# An antibody Fv against a bacterial DUF4377 protein

A phenylalanine on one of the target's strands was the landmark of this site, set among valines, a methionine, other aromatic rings and several acidic side chains. The target was a bacterial DUF4377 domain-containing protein, and the binders were a ranked series of antibody Fv variants. All structures and outcomes here were computed, and none was measured in the laboratory.

Target sequence: MLRLSLLLAIAVGAAISSWTPTDDCPAADRLYGKIQVVESFADCKVEVVDSFEDLRVQVVESFADEPGEWEMVESFPDYTVTFVESFPDVTIRYVESFPGPRD

Starting design: VH: EVQLVQSGAEVKKPGSSVKVSCKASGYTFRRIAISWVRQAPGQGLEWMGVILLAWFLINYAQKFQGRVTITADESTSTAYMELSSLRSEDTAVYYCARQRSGSIYSAGYWGQGTLVTVSS VL: NFMLTQPHSVSESPGKTVTISCTRSSGDIRRHNVQWYQQRPGSAPTTVIYENDKRPSGVPDRFSGSIDSSSNSASLTISGLKTEDEADYYCQSGGSYNFAVVFGGGTKLTVL

Predicted complex (target, then binder):
Amino acid sequence: MLRLSLLLAIAVGAAISSWTPTDDCPAADRLYGKIQVVESFADCKVEVVDSFEDLRVQVVESFADEPGEWEMVESFPDYTVTFVESFPDVTIRYVESFPGPRD
Amino acid sequence: EVQLVQSGAEVKKPGSSVKVSCKASGYTFRRIAISWVRQAPGQGLEWMGVILLAWFLINYAQKFQGRVTITADESTSTAYMELSSLRSEDTAVYYCARQRSGSIYSAGYWGQGTLVTVSS
Amino acid sequence: NFMLTQPHSVSESPGKTVTISCTRSSGDIRRHNVQWYQQRPGSAPTTVIYENDKRPSGVPDRFSGSIDSSSNSASLTISGLKTEDEADYYCQSGGSYNFAVVFGGGTKLTVL
Repeated sequence: MLRLSLLLAIAVGAAISSWTPTDDCPAADRLYGKIQVVESFADCKVEVVDSFEDLRVQVVESFADEPGEWEMVESFPDYTVTFVESFPDVTIRYVESFPGPRD
Repeated sequence: EVQLVQSGAEVKKPGSSVKVSCKASGYTFRRIAISWVRQAPGQGLEWMGVILLAWFLINYAQKFQGRVTITADESTSTAYMELSSLRSEDTAVYYCARQRSGSIYSAGYWGQGTLVTVSS
Repeated sequence: NFMLTQPHSVSESPGKTVTISCTRSSGDIRRHNVQWYQQRPGSAPTTVIYENDKRPSGVPDRFSGSIDSSSNSASLTISGLKTEDEADYYCQSGGSYNFAVVFGGGTKLTVL
């Protein structure tokens, strides 16, 4: 009769062990500003794609103040990113105009 | 119109380094991605790495990590690829190419190639 | 980490149509644009298709590109084959590393 509780604990434990509890990457509509590319320990793991992106990114020279506007910097970023081949926090596509989350 | 003009052929000894240049003519050098690709005799195309100045981006193929250095000089619109610790297997034609990203760049453009021969 | 697989060689007669396949081993082929390059002996490669199906200025409209999501592959189709089309053809696609690229192994086209 108490064995059901043990089975539920095992299933919950297995699910918990595969789960990542923390996400330092903001939502796509807040991912803009000064962006620094780093090799590890970035705020966001980013995958670059040509279609089906989460976020259209326009690289700008200054005043990156709308969603998807990225001013690339060497220091003092608002967010850090690293580029990955799998398991990204966000997928992006580079565009010349109309940045922002994909509709 | 974009042209990519590379430095001339070189003959190198094993253990030395080679630095190949690629001068890009046309607008917005800092906004184009320049890739380096090599082709050994009778073989296919092999990507080595890329530089894009506007994004402070340099990426290398894992095979060449630690031996290749890609740089650029915006004032001369010239990209460089340096391969160190040369071996006979590094004998190849080395190309620079404009790599496409997004929707604004034209079809890829290729330099004429630079033959690097590594022999003792 | 992925590969692009092409047939080693294809052949066809002048005036006919040939299709060269390019199969992506992992990841969705629709997420990364496919380019096609032609390389004649002794020459640098030149682009014949970019962004899956677009032709650069000066490339004849008998060259076309397509994507098939069900087979996870791209195709280069050359209709009205001419002897001058005899060359090596490479497909190329990007990986998830920004501007990183992978080339297919190449296909030798013989026009008989």

Numbering runs sequentially along each chain, not by an antibody scheme. Binder residues are marked VH or VL, and unmarked residues belong to the target.

At the start, VH Trp55 lay against Val59, Met72 and Tyr94, VH Phe56 covered Met72, Val73 and Glu74, and VH Arg31 paired with Glu61. CDR-L1 followed the stretch from Val49 to Phe52, while CDR-L3 met Glu47, Glu85 and the landmark, Phe83. Each step was made on the template, meaning the best design up to that point.

## Step 1: VL R31N

Carrying VL R31N, the Fv was predicted to bind more weakly than the template. The arginine had rested on Val49 and Phe52, its backbone hydrogen-bonded to that of Asp50. Asparagine may be too short to cover that surface, though the variant could not be placed reliably. It was set aside.

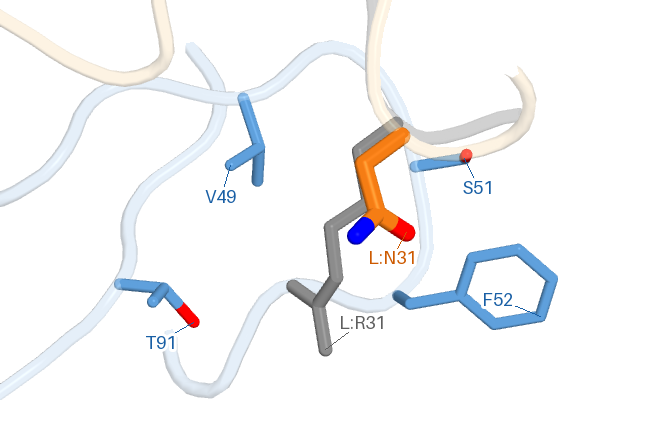
VL R31N laid onto the earlier pose, with the old side chain gray, the new one orange, and target Val49, Ser51, Phe52 and Thr91 blue. Only one of the repeated predictions is pictured each time, with dashes for its possible hydrogen bonds; the text counts only contacts that most of the models share.

## Step 2: VL Y97K

Introducing VL Y97K increased the predicted affinity, and this variant became the template. The tyrosine had touched Phe83 and Glu85, whereas lysine kept only Glu85. Elsewhere, VL Arg31 gained a salt bridge to Glu47, and VL Ser96 a main-chain hydrogen bond with Val48. A positive charge plausibly suits this acidic neighbourhood, although the lysine formed no salt bridge itself.

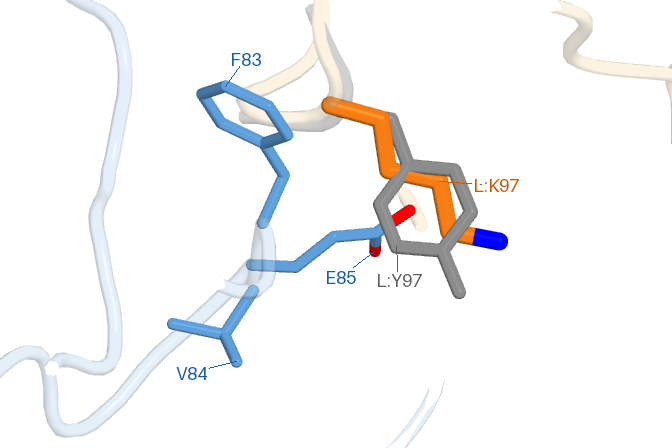
VL Y97K beside target Phe83, Val84 and Glu85.

## Step 3: VH W55F and VL R31Y

Computed affinity following VH W55F and VL R31Y turned out far lower, so the template stood. No dependable pose emerged. The substitutions shrank the ring facing Val59, Met72 and Tyr94 and removed the charge that had paired with Glu47, and this step alone could not separate those effects.

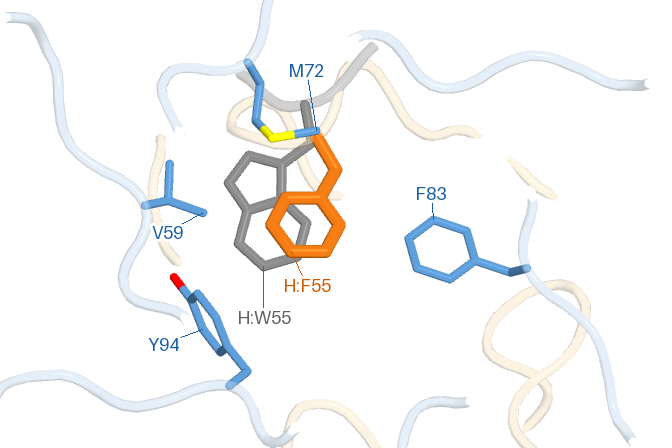
VH W55F with target Val59, Met72, Phe83 and Tyr94.

## Step 4: VH W55F and VL K97S

With VH W55F and VL K97S, affinity was expected to increase, and both were carried forward. VH Phe55 kept the tryptophan's partners and added Phe83. VL Ser97 settled against Phe83, Val84 and Glu85, hydrogen-bonding to the glutamate through backbone and side chain. VH Tyr105 gained a bond to the Val48 backbone, while VL Ser96 let go of Glu47 and Val48.

Neither substitution can take sole credit. Still, phenylalanine was evidently acceptable at VH 55, which made VL R31Y the likelier problem in step 3.

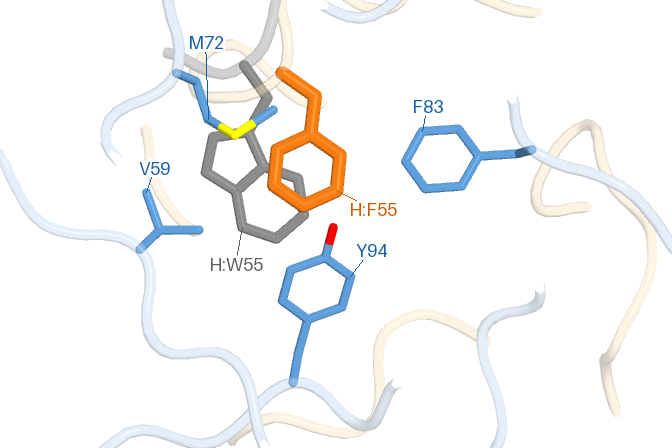
VH W55F among target Val59, Met72, Phe83 and Tyr94.

## Step 5: VH I32Y, F56D, S101A and VL R30G

The variant bearing VH I32Y, F56D and S101A with VL R30G was predicted to associate much less readily, and was dropped. It had no trustworthy pose. Of the residues replaced, only VH Phe56 had been firmly engaged. Exchanging its ring for a carboxylate beside Met72 and Glu74 is a plausible cause, though it was not tested alone.

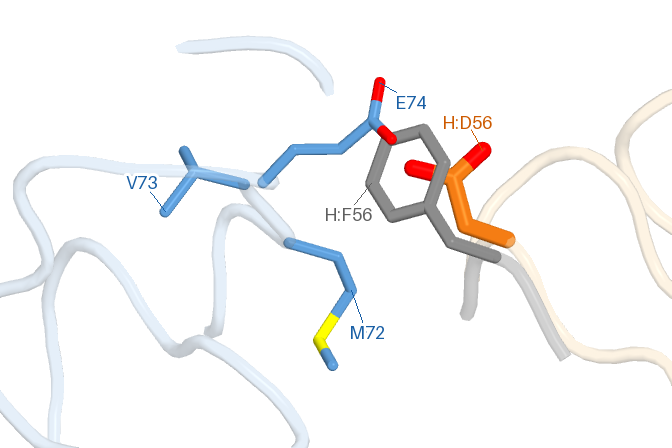
VH F56D laid onto the earlier pose, near target Met72, Val73 and Glu74.

## Step 6: VH L57Y and S101N

Once VH L57Y and S101N were made, binding was expected to decrease, and neither was kept. The leucine had leaned on Phe83, and tyrosine reached Val37 as well. VH 101 only grazed Glu96, before and after. Other contacts appeared, including a hydrogen bond from VH Ser103 to Asp50, so the contacts did not explain the decline.

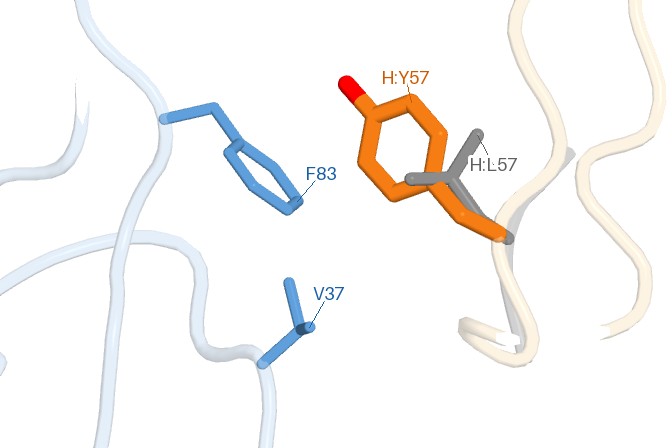
VH L57Y next to target Val37 and Phe83.

## Step 7: VH R31I, A54W, S103Y and VL R31Y

Carrying VH R31I, A54W and S103Y with VL R31Y, the Fv was modelled as a far weaker binder, leaving the template unchanged. The arginines that had paired with Glu61 and Glu47 were gone, and large rings replaced small residues near Val59, Met72 and Asp50. Lost charge or crowding could have been responsible, but there was no reliable structure to check.

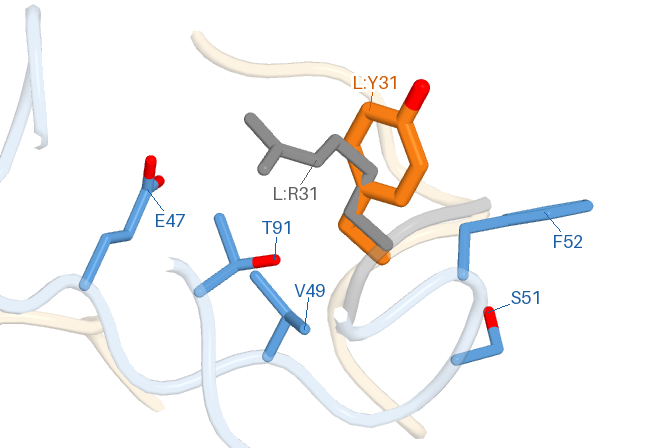
VL R31Y with target Glu47, Val49, Ser51, Phe52 and Thr91.

## Step 8: VH F55Y and VL G95L

Introducing VH F55Y and VL G95L sharply decreased the predicted affinity, and the pair was discarded. VH Tyr55 held Val59, Met72 and Tyr94 but lost Phe83. VL Leu95 pressed against Glu85, which the glycine had scarcely reached. A hydroxyl may sit poorly in the hydrophobic patch, or CDR-L3 may need the backbone freedom of glycine.

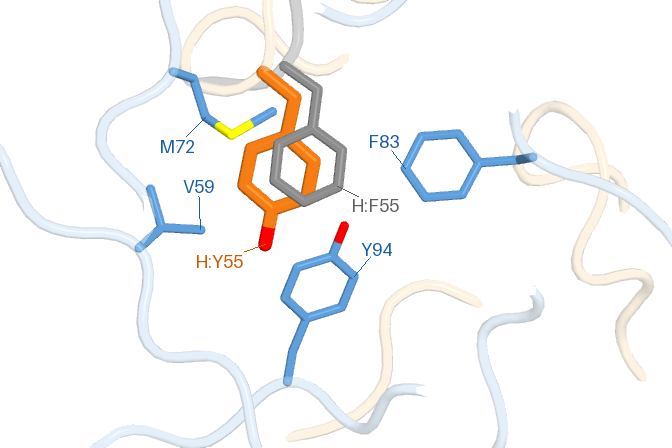
VH F55Y facing target Val59, Met72, Phe83 and Tyr94.

## Step 9: VL N33D and S97I

Modelled affinity following VL N33D and S97I came out lower, so the template was retained. VL Asp33 preserved the asparagine's contacts with Asp50 but brought a negative charge close to it. VL Ile97 covered the same residues as serine without the hydrogen bonds to Glu85. Both the repulsion and the lost bonds may have contributed.

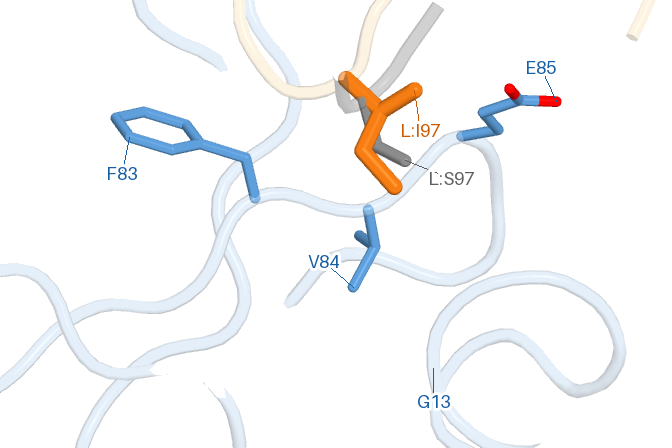
VL S97I with target Phe83, Val84 and Glu85, the old binder laid onto the new pose.

## Step 10: VH R31K, S101G and VL S97K, V101L

With VH R31K and S101G alongside VL S97K and V101L, affinity was predicted to rise, and all four entered the template. VH Lys31 gave up the Glu61 salt bridge, bonding instead to the Val59 backbone and, through its own backbone, to Tyr94. VL Lys97 kept only packing against Glu85, and VL Arg30 settled onto Phe52. VH Gly101 merely brushed Glu96, and VL Leu101 had no steady partner. Lysine at VL 97 had helped in step 2, but here it replaced a well-bonded serine, and the gain could not be assigned to any one substitution.

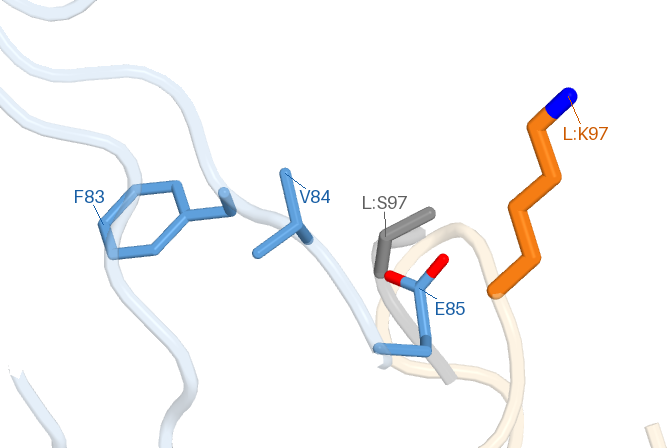
VL S97K beside target Phe83, Val84 and Glu85.

## Step 11: VH F55L and G101P

The variant with VH F55L and G101P was computed to associate far less readily, and was not pursued. Its pose was uncertain. VH Phe55 had spanned Val37, Val59, Met72, Phe83 and Tyr94, a surface leucine may be too small to cover. Proline could equally have distorted CDR-H3.

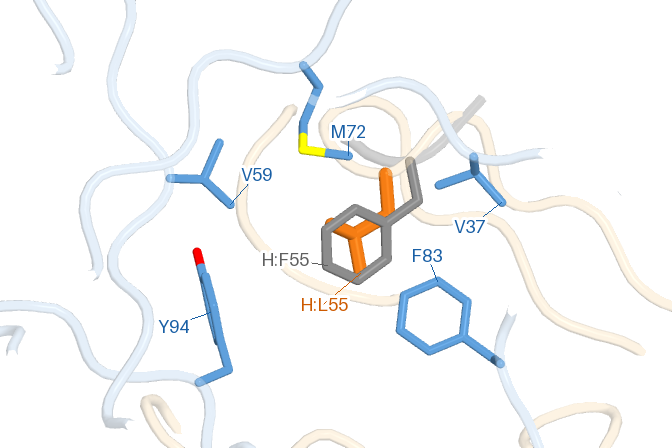
VH F55L among target Val37, Val59, Met72, Phe83 and Tyr94.

## Step 12: VH Y27R, F56R and VL G95R, K97Y

Once VH Y27R and F56R were combined with VL G95R and K97Y, binding was expected to fall steeply, and the template stayed. VH Arg56 kept Met72 and formed a salt bridge with Glu74, but lost the ring's packing on Val73 and Glu74. The other new arginines made little or no contact, and VL Tyr97 lay on Val84 and Glu85. The new ion pair apparently could not offset the other changes, which included reversing the substitution of step 2.

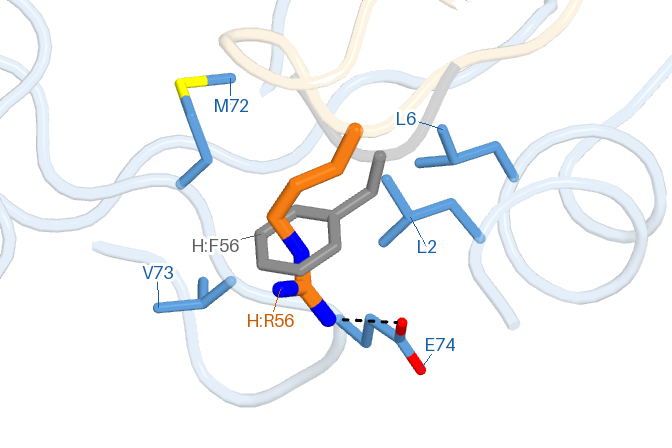
VH F56R with target Met72, Val73 and Glu74, the old binder laid onto the new pose.

## Step 13: VH G101D and VL H32K

Carrying VH G101D and VL H32K, the Fv was predicted to bind much more weakly, and was set aside. VL Lys32 rested on Val49 as the histidine had, while VH Asp101 put a carboxylate near Glu96. VH Lys31 also lost Tyr94, and VL Arg30 lost Phe52. Repulsion is the simplest reading, though the lysine may have played a part.

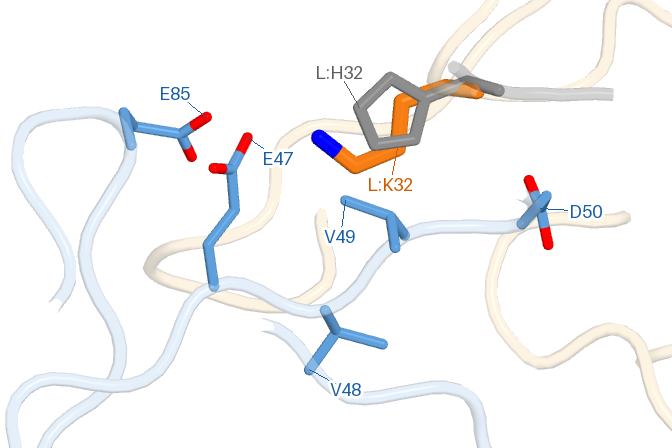
VL H32K near target Glu47, Val48, Val49, Asp50 and Glu85.

## Step 14: VH K31Y, Q99L and VL R31N, H32F

Introducing VH K31Y and Q99L with VL R31N and H32F greatly decreased the computed affinity, and none was kept. VH Tyr31 exchanged the lysine's bonds for packing on Val59 and a hydrogen bond to Glu61, and VH Leu99 lost a faint contact with Tyr94. VL Asn31 retained the backbone bond to Asp50 without the Glu47 salt bridge, while VL Phe32 only skimmed Val49 and its neighbours. A looser CDR-L1 probably accounted for some of the loss.

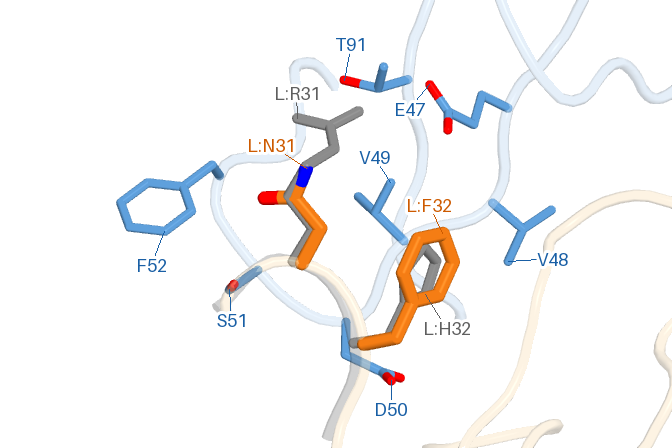
VL R31N and H32F along target Glu47 to Phe52, with Thr91.

## Step 15: VL R31G

Predicted affinity following VL R31G turned out far lower, and the template stood. Glycine lost the Glu47 salt bridge and hardly reached Asp50. The pose shifted, with VL Arg30 leaving Phe52 and VL His32 leaving Val49. This lone substitution suggested that the arginine helped hold the surrounding loop against the target.

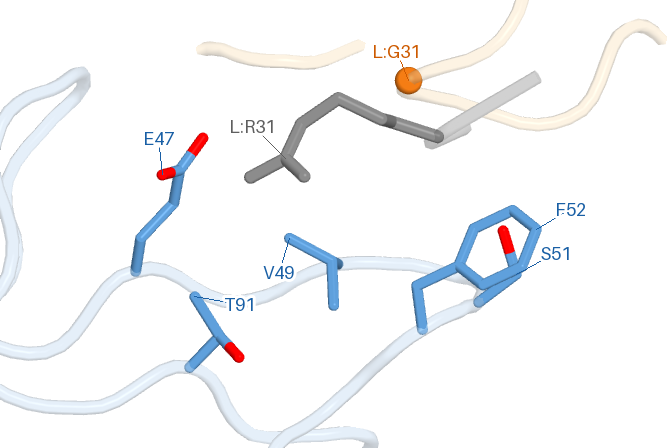
VL R31G with target Glu47, Val49, Ser51, Phe52 and Thr91.

## What the predictions favored

The best design was that of step 10, which ranked far above the start and had a confidently modelled interface. It differed from the start by VH R31K, W55F and S101G and by VL Y97K and V101L.

Final design: VH: EVQLVQSGAEVKKPGSSVKVSCKASGYTFRKIAISWVRQAPGQGLEWMGVILLAFFLINYAQKFQGRVTITADESTSTAYMELSSLRSEDTAVYYCARQRGGSIYSAGYWGQGTLVTVSS VL: NFMLTQPHSVSESPGKTVTISCTRSSGDIRRHNVQWYQQRPGSAPTTVIYENDKRPSGVPDRFSGSIDSSSNSASLTISGLKTEDEADYYCQSGGSKNFALVFGGGTKLTVL

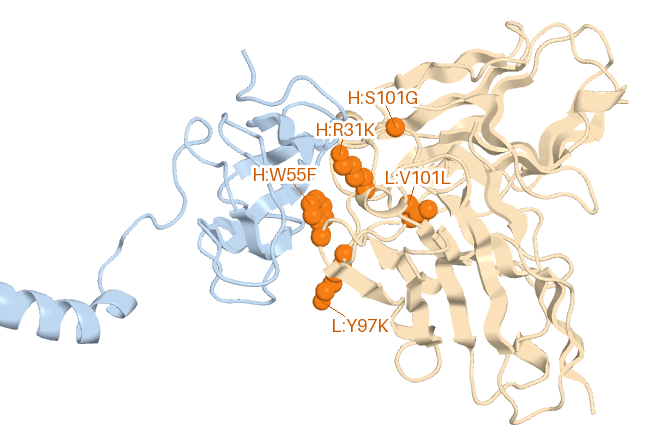
The final complex, with the target pale blue, the binder pale orange and the side chains that differ from the start as orange spheres.

The predictions favored a hydrophobic CDR-H2, with VH Phe55 spanning the patch around Val59, Met72, Phe83 and Tyr94, VH Phe56 on Met72 to Glu74, and VH Leu57 on Val37 and Phe83. VH Ile104 on Tyr94 and VL Phe99 on Val48 and Phe83 extended that packing.

Around it, they favored long basic side chains at particular places. The clearest cases, each supported by single substitutions, were arginine at VL 31, paired with Glu47, and lysine over tyrosine at VL 97, beside Glu85, where serine also appeared in an improved design. The best design also had VH Lys31 bonded to the Val59 backbone, VL Arg30 on Phe52, VL His32 on Val49 and a neutral VL Asn33 on Asp50.

The predictions went against every replacement tried for VL Arg31. On the less direct evidence of combined substitutions, they also argued against acids facing Asp50, Glu74 or Glu96, tyrosine or leucine at VH 55, loss of the ring at VH 56, and bulky residues in place of VL Gly95.